# Interface variants of a minibinder against the UPF0102 protein CBE74_07635

The target was CBE74_07635, a UPF0102 family protein from Corynebacterium, and the sequence used may represent a single domain of it. The site comprised a helix bearing both basic and hydrophobic side chains, a short stretch of strand and the surrounding loops. The binder was a 71-residue miniprotein with three helices.

Target sequence: MKATSSHAPTHGQHPQHLVLGKEGEKIAAQWYQAKGYAVVERNALFPIGELDLVLEAPDGCLVFVEVKTRSTPLYGVGEAITAKKLRKMRKAAYLWLQDKRWLDIRFDAIVVCIARDSSVQITCYEGIDRGAC

Starting binder sequence: MSEIARVILEELPEEFDMGSYEGIKEMQEAHERAIERLEAIGSPEARELASLMRRDGKRVFSRYARALRAQ

Predicted complex (target, then binder):
């Protein structure tokens, strides 16, 4: 069986190290919006940390997303959020919810790799709090 | 600081030893204390959050206990 590789054309270079995090969050938000999610809040700050994205899914579920941005490819390793980070996210989500009435929540992690040629690879781990593995 | 936020910050510390049954149990107990305090506030917001936390906690602690047994 022959493998076919595809290669994004090079369209110029971007300063990677100064703006990658902001670019990654923007790309992540756009990726979700293309799937019908609405952005409720970005970069919500709390004493114990930050929620990168708060989204509403098409079914009304509230989704808290951790965005990891890379400038080099990483393969196969657990970019999955650690139990410690998930606990911090969950505590921040409860603080975010303190004055709201919401029935369902979900936690996602998304890895955005932005290569030097501006090509983008996205890996989304939906429902990391549900224990799919 | 709201009454709800005070409960969350006071009862749910960020650091627990999730690599042991003792650490998981301590986290469960903190979670339950927070729920009880929220229910005692009694506002619609506190009751909704307590209900969400109760469902959420069942899922979280079962997952960690299961992962620990698989080691």
């Amino acid at each position: 069986m022959k493998a076919t590789s595809s290669h994004a054309p090079t369209h110029g270079q971007h300063p990677q190290h100064l703006v990658l995090g902001k670019e990654g969050e923007k790309i992540a938000a756009q990726w979700y919006q293309a799937k019908g999610y609405a952005v409720v809040e970005r970069n919500a700050l709390f004493p114990i940390g930050e929620l990168d994205l708060v989204l509403e899914a098409p079914d009304g579920c509230l989704v808290f997303v951790e965005v990891k941005t890379r400038s080099t490819p990483l393969y196969g390793v657990g970019e999955a959020i650690t139990a410690k980070k998930l606990r911090k996210m969950r505590k921040a989500a409860y603080l975010w919810l303190q004055d709201k009435r919401w029935l369902d929540i979900r936690f996602d992690a998304i890895v955005v790799c932005i290569a030097r040629d501006s090509s983008v690879q996205i890996t989304c781990y939906e429902g990391i709090d549900r224990g799919a593995c | 600081m709201s009454e709800i936020a005070r409960v969350i910050l006071e009862e749910l510390p960020e650091e627990f030893d999730m690599g042991s049954y003792e650490g998981i149990k301590e986290m469960q107990e903190a979670h339950e204390r927070a729920i009880e305090r929220l229910e005692a506030i009694g506002s619609p917001e506190a009751r909704e959050l307590a209900s969400l936390m109760r469902r959420d906690g069942k899922r979280v602690f079962s997952r960690y206990a299961r992962a620990l047994r698989a080691q």

Every structure and outcome described here was predicted by computation, and none was measured. At each step, replacements were made in the best design so far, termed the reference, and the variant was compared with it.

## The target's basic loop and helix

The first step, E48R in the binder's third helix, was predicted to boost binding. The original glutamate had only grazed target Arg101 and Trp102, whereas the arginine hydrogen-bonded to the backbone of target Lys100 and lay against Arg101. Binder Leu52 also gained contact with target Leu103. The longer reach and hydrogen-bond donors of arginine apparently outweighed the nearby positive charge, and the variant became the reference.

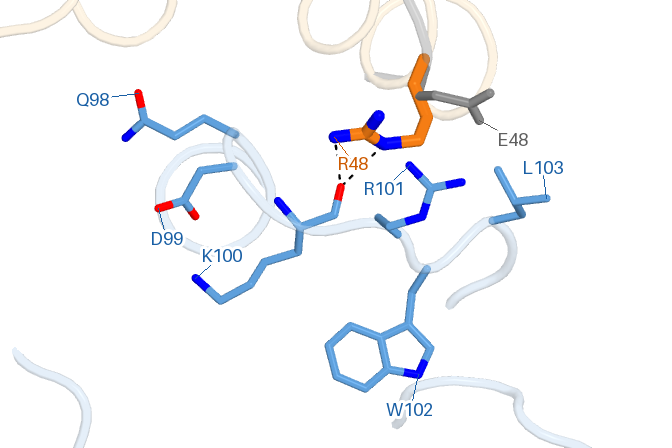
E48R beside target residues Gln98 to Leu103, with the old side chain in gray, the new one in orange and the target's residues in blue. Throughout, dashed lines are the polar contacts of just the one model drawn; the description keeps to bonds found in a majority of the models.

R48E/D56N brought a large predicted loss, and the binder could no longer be placed reliably. Besides reversing the first step, it removed the charge of binder Asp56, which had formed a salt bridge with target Arg90 and a hydrogen bond with Tyr94. Only D56N separated this variant from the starting design, which suggested that a neutral amide was a poor substitute for the carboxylate.

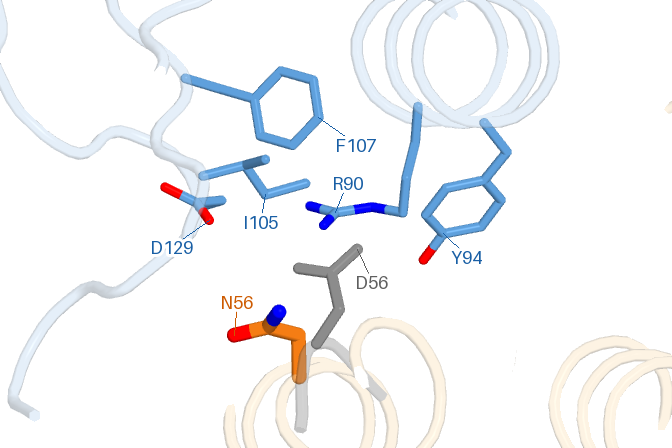
D56N laid onto the earlier design's pose, with target Arg90, Tyr94, Ile105, Phe107 and Asp129.

M18E, in the loop after the binder's first helix, gave a predicted gain. Methionine had made only marginal contact with target Arg87, while glutamate formed a salt bridge with it. An acidic side chain probably suited this basic end of the target helix better, and M18E was carried forward with E48R.

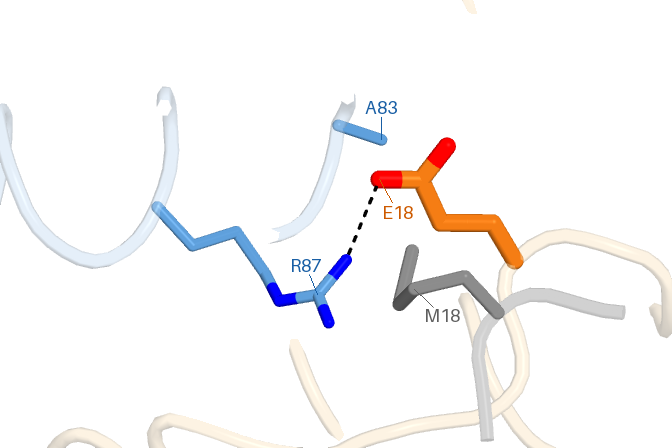
M18E with target Ala83 and Arg87.

## Along the edges of the target helix

E45L, in the third helix, was predicted to diminish binding. The glutamate had brushed target Gln98, and the leucine rested against Asp99. Binder Arg48 and Leu52 both gained contact with target Trp102 but lost Arg101 and Leu97, respectively. This rearrangement may have cost more than a hydrophobic side chain could recover beside an aspartate.

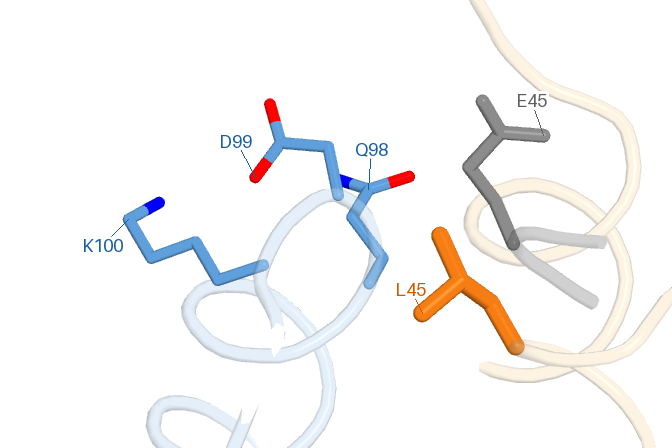
E45L with target Gln98, Asp99 and Lys100.

The loop replacement E14P led to a large predicted loss. Binder Glu14 had made a backbone hydrogen bond to target Arg87 and leaned on Lys88, whereas proline only skimmed Arg87 and Lys91. Packing between binder Leu9 and target Leu95 was among the other contacts lost. Proline restricts the backbone and lacks an amide hydrogen, so it plausibly kept the loop from following the target helix.

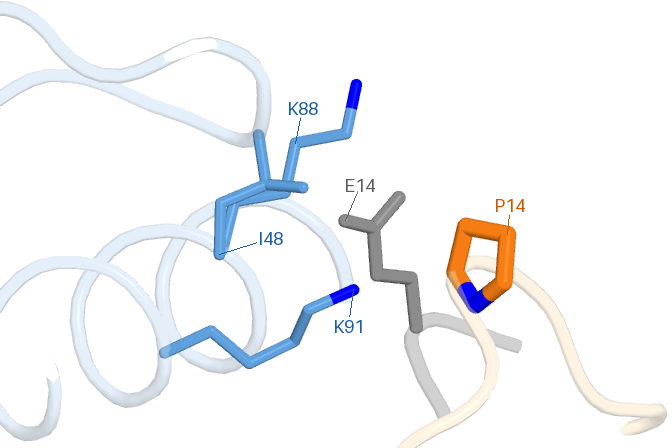
E14P with target Ile48, Lys88 and Lys91.

A5G, in the first helix, left predicted binding essentially unchanged. Alanine had scarcely reached target Leu95 and Gln98, and glycine made a backbone hydrogen bond to Gln98. Any benefit may have been offset by the lower helix propensity of glycine, and the reference kept Ala5.

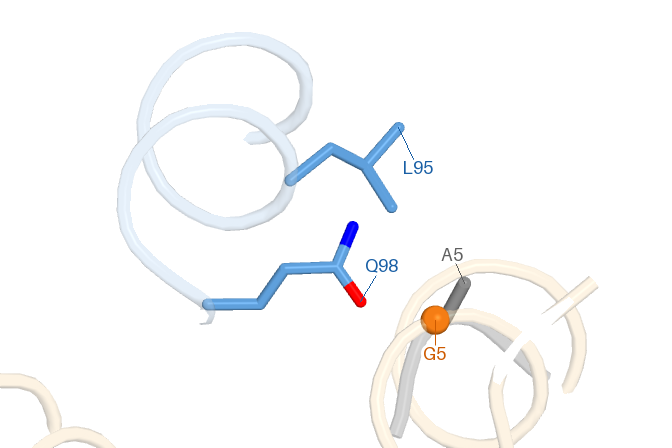
A5G with target Leu95 and Gln98.

## The binder's third helix

L49H was predicted to diminish binding greatly. Binder Leu49 had nestled against target Tyr94 and Gln98, and with histidine there the complex had no dependable arrangement. Because this replacement was made alone, it pointed to a need for aliphatic packing that a flat, polar ring could not supply.

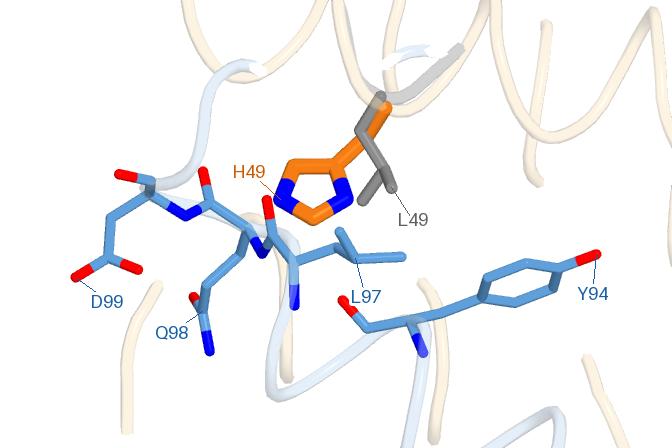
L49H laid onto the earlier design's pose, with target Tyr94, Leu97, Gln98 and Asp99.

L49W/R55F produced a large predicted loss, leaving the binder's position uncertain. Tryptophan may have been too bulky for the space beside target Tyr94, and phenylalanine could not reproduce the hydrogen bond from binder Arg55 to the backbone of target Leu103. The step did not separate these effects.

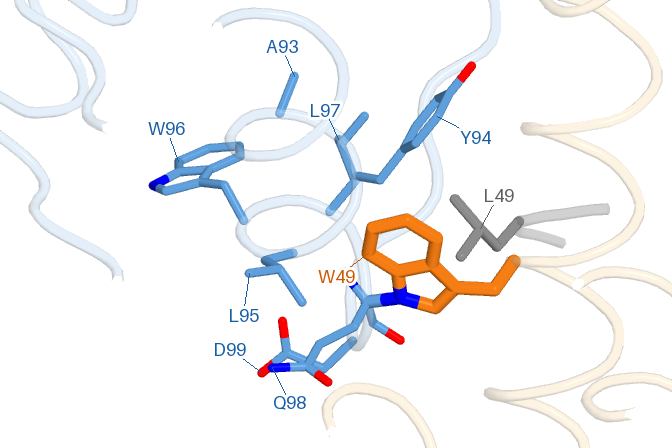
L49W with target residues Ala93 to Asp99.

With R48Q, the predicted loss was large. Glutamine still lay against target Arg101, but it hydrogen-bonded to the backbone of Trp102 instead of Lys100 and no longer met Leu103. Binder Leu52 also parted from target Tyr94 and Leu103. Arginine therefore seemed to help seat the neighbouring hydrophobic patch, which mattered more than relief from charge repulsion.

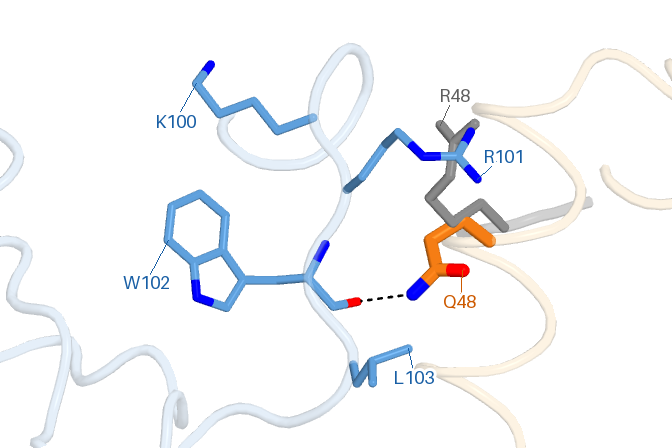
R48Q with target Lys100, Arg101, Trp102 and Leu103.

## Polar contacts across the site

E14K/R48T was predicted to diminish binding sharply, and no well-defined complex emerged. Lysine brought a positive charge near target Arg87, Lys88 and Lys91, while threonine was probably too short to reach the backbone of target Lys100 as arginine had. Either replacement could have been responsible.

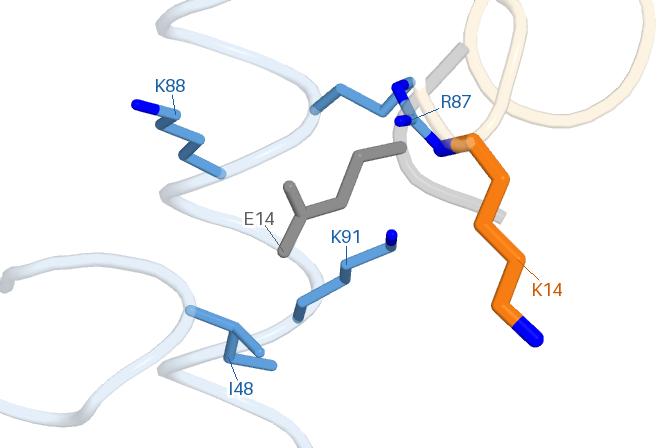
E14K with target Ile48, Arg87, Lys88 and Lys91.

I4A/R55T resulted in a large predicted loss. Binder Ile4 had rested on target Gln98, and binder Arg55 had hydrogen-bonded to the backbone of target Leu103. Neither shorter side chain kept a consistent contact, and the binder shifted on the target. The original residues may have helped fix its orientation, although their separate contributions were unresolved.

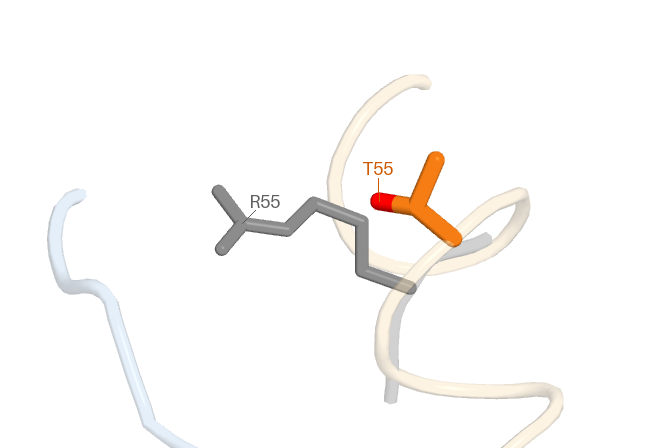
R55T with the old binder laid onto the new pose and no target residue near enough to be drawn.

For A5L/D56Q, the prediction was a large loss, with no trustworthy placement of the binder. Leucine added bulk where alanine had lightly touched target Leu95 and Gln98, and glutamine removed the charge that had paired with target Arg90. The result agreed with the earlier D56N variant, but crowding at binder position 5 could also have contributed.

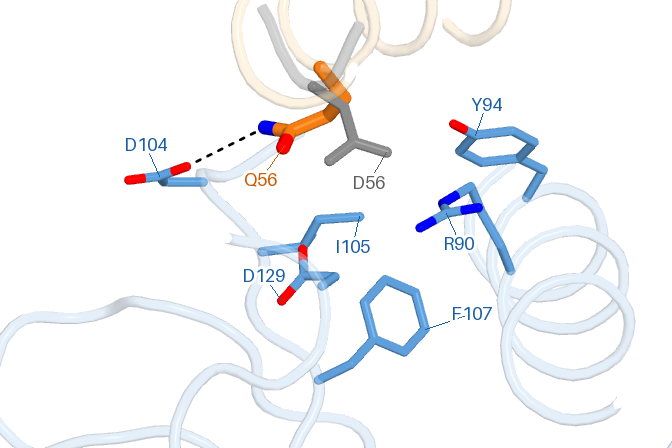
D56Q with target Arg90, Tyr94, Asp104, Ile105, Phe107 and Asp129.

## The rim of the interface

F16Q/Y64L was predicted to boost binding. In the binder's loop, Gln16 lay against target Arg87 as phenylalanine had, and neither tyrosine nor leucine at binder position 64 engaged the target consistently. Binder Arg63 gained packing against target Asp129, but the contacts did not clearly explain the outcome, and neither replacement could be credited alone. Both joined E48R and M18E in the reference.

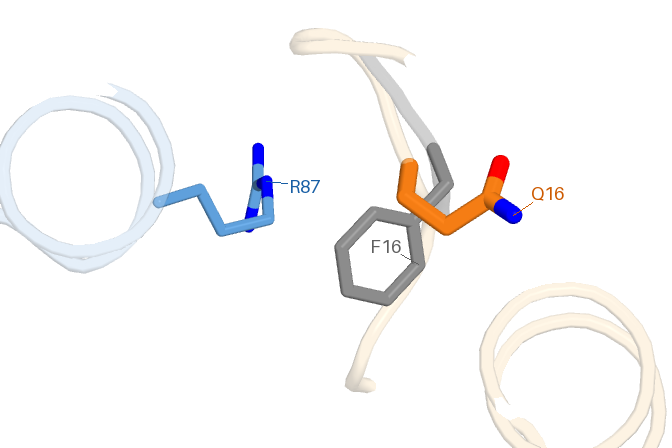
F16Q with target Arg87.

E45Q made no appreciable difference to predicted binding and was not retained. Like glutamate, glutamine stayed at the fringe of target Gln98, and it also brushed Lys100. A backbone hydrogen bond to target Lys91 passed from binder Leu12 to Pro13, binder Glu14 lost its bond to target Arg87, and binder Arg48 gained one to the backbone of target Trp102. These exchanges appeared to balance.

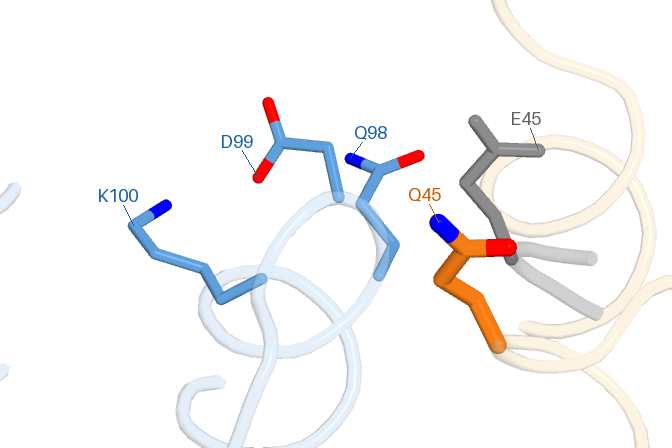
E45Q with target Gln98, Asp99 and Lys100.

After K25R/E45Q, predicted binding was about the same, and the reference stood. Neither lysine nor arginine at position 25, in the binder's second helix, made lasting contact with the target, and binder Gln45 only grazed target Gln98. Conservative replacements at such peripheral positions presumably had little to disturb.

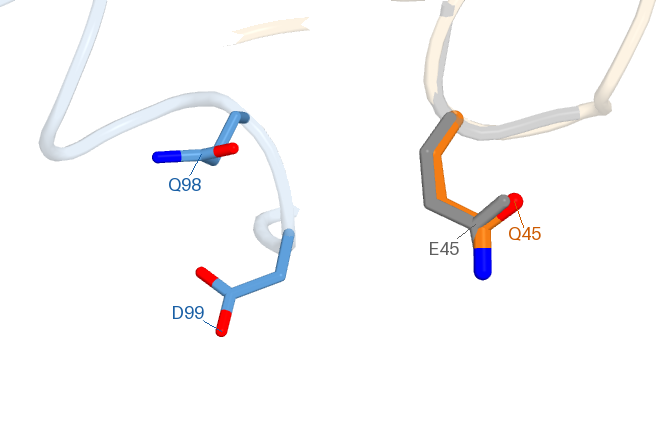
E45Q with target Gln98 and Asp99.

## The surface around target Tyr94

Q16P/M53H gave a large predicted loss. Binder Pro16 still met target Arg87, and binder His53 kept methionine's contact with target Tyr94 while adding a hydrogen bond to it. The surrounding packing changed, however: despite some new contacts, binder His31 lost target Tyr94, and binder Arg48 and Leu52 lost target Arg101 and Leu97, respectively. A stiffened loop, a polar ring among hydrophobic residues, or both could have outweighed the added bond.

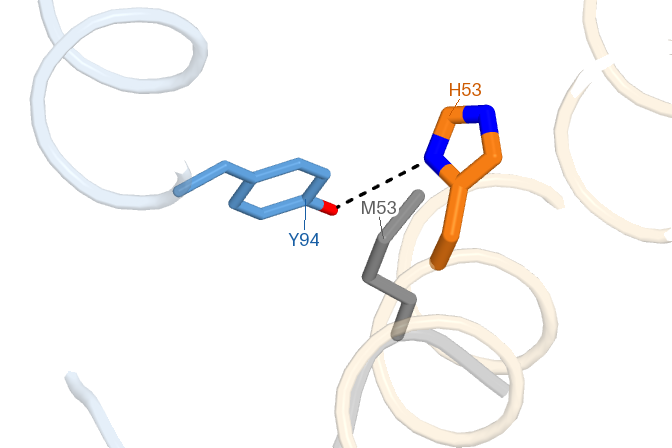
M53H with target Tyr94.

I8W/L9M, in the first helix, was predicted to diminish binding severely, and the bound arrangement became uncertain. Binder Ile8 had fitted against target Tyr94 and Leu95, and binder Leu9 against target Ile48 and Leu95. Both new side chains were hydrophobic, so size or shape was the likelier difficulty, whether from the bulky indole or the unbranched methionine.

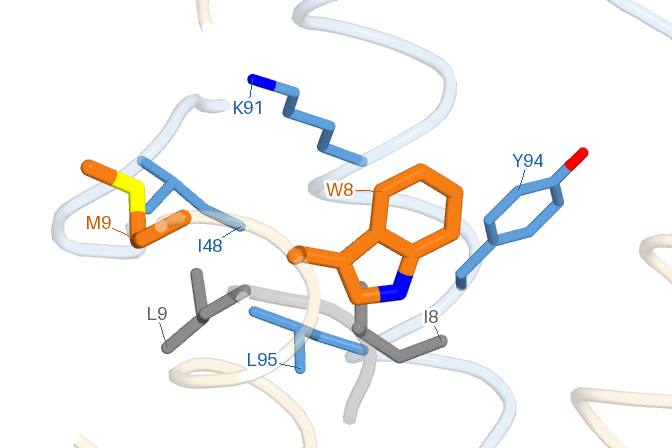
I8W/L9M with target Ile48, Lys91, Tyr94 and Leu95.

## The interface as a whole

The best design of the series carried F16Q/M18E/E48R/Y64L. It showed a large predicted gain over the starting design, and its interface was modelled with confidence.

Best binder sequence: MSEIARVILEELPEEQDEGSYEGIKEMQEAHERAIERLEAIGSPEARRLASLMRRDGKRVFSRLARALRAQ

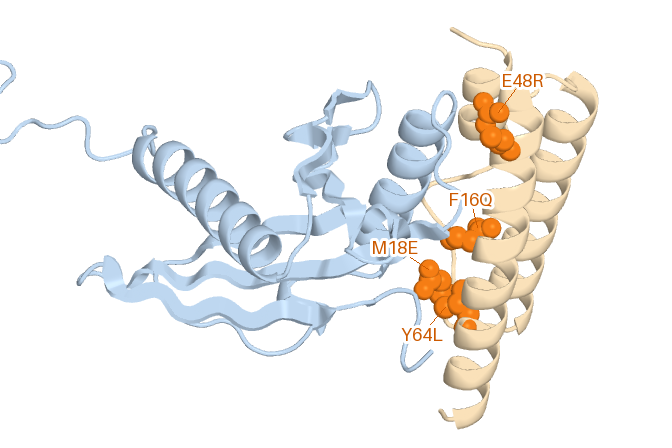
The whole final complex, with the target in pale blue, the binder in pale orange and the side chains that differ from the start as orange spheres.

The predictions favored a binder that covered target Tyr94, Leu95, Leu97, Leu103 and Ile105 with medium-sized hydrophobic side chains, supplied here by binder Ile8, Leu9, Leu12, Leu49, Leu52 and Met53. Around this core they favored acidic residues facing the basic target helix, with binder Glu15, Glu18 and Asp56 pairing with target Lys84, Arg87 and Arg90, respectively. Arginine was preferred at binder position 48, against target Arg101 and Leu103, and probably at position 55, where it bonded to the target backbone. Single replacements supported binder Glu18, Arg48 and Leu49 most directly, while the other assignments rested on paired replacements or modelled contacts alone.

On the binder, the predictions tolerated glycine at position 5, arginine at 25 and glutamine at 45. They disfavored proline at 14, leucine at 45, shorter side chains at 48 and aromatic rings at 49, as well as both variants that neutralized Asp56. In general, they favored polar contacts that left the packing around target Tyr94 intact over new hydrogen bonds that came with its disruption.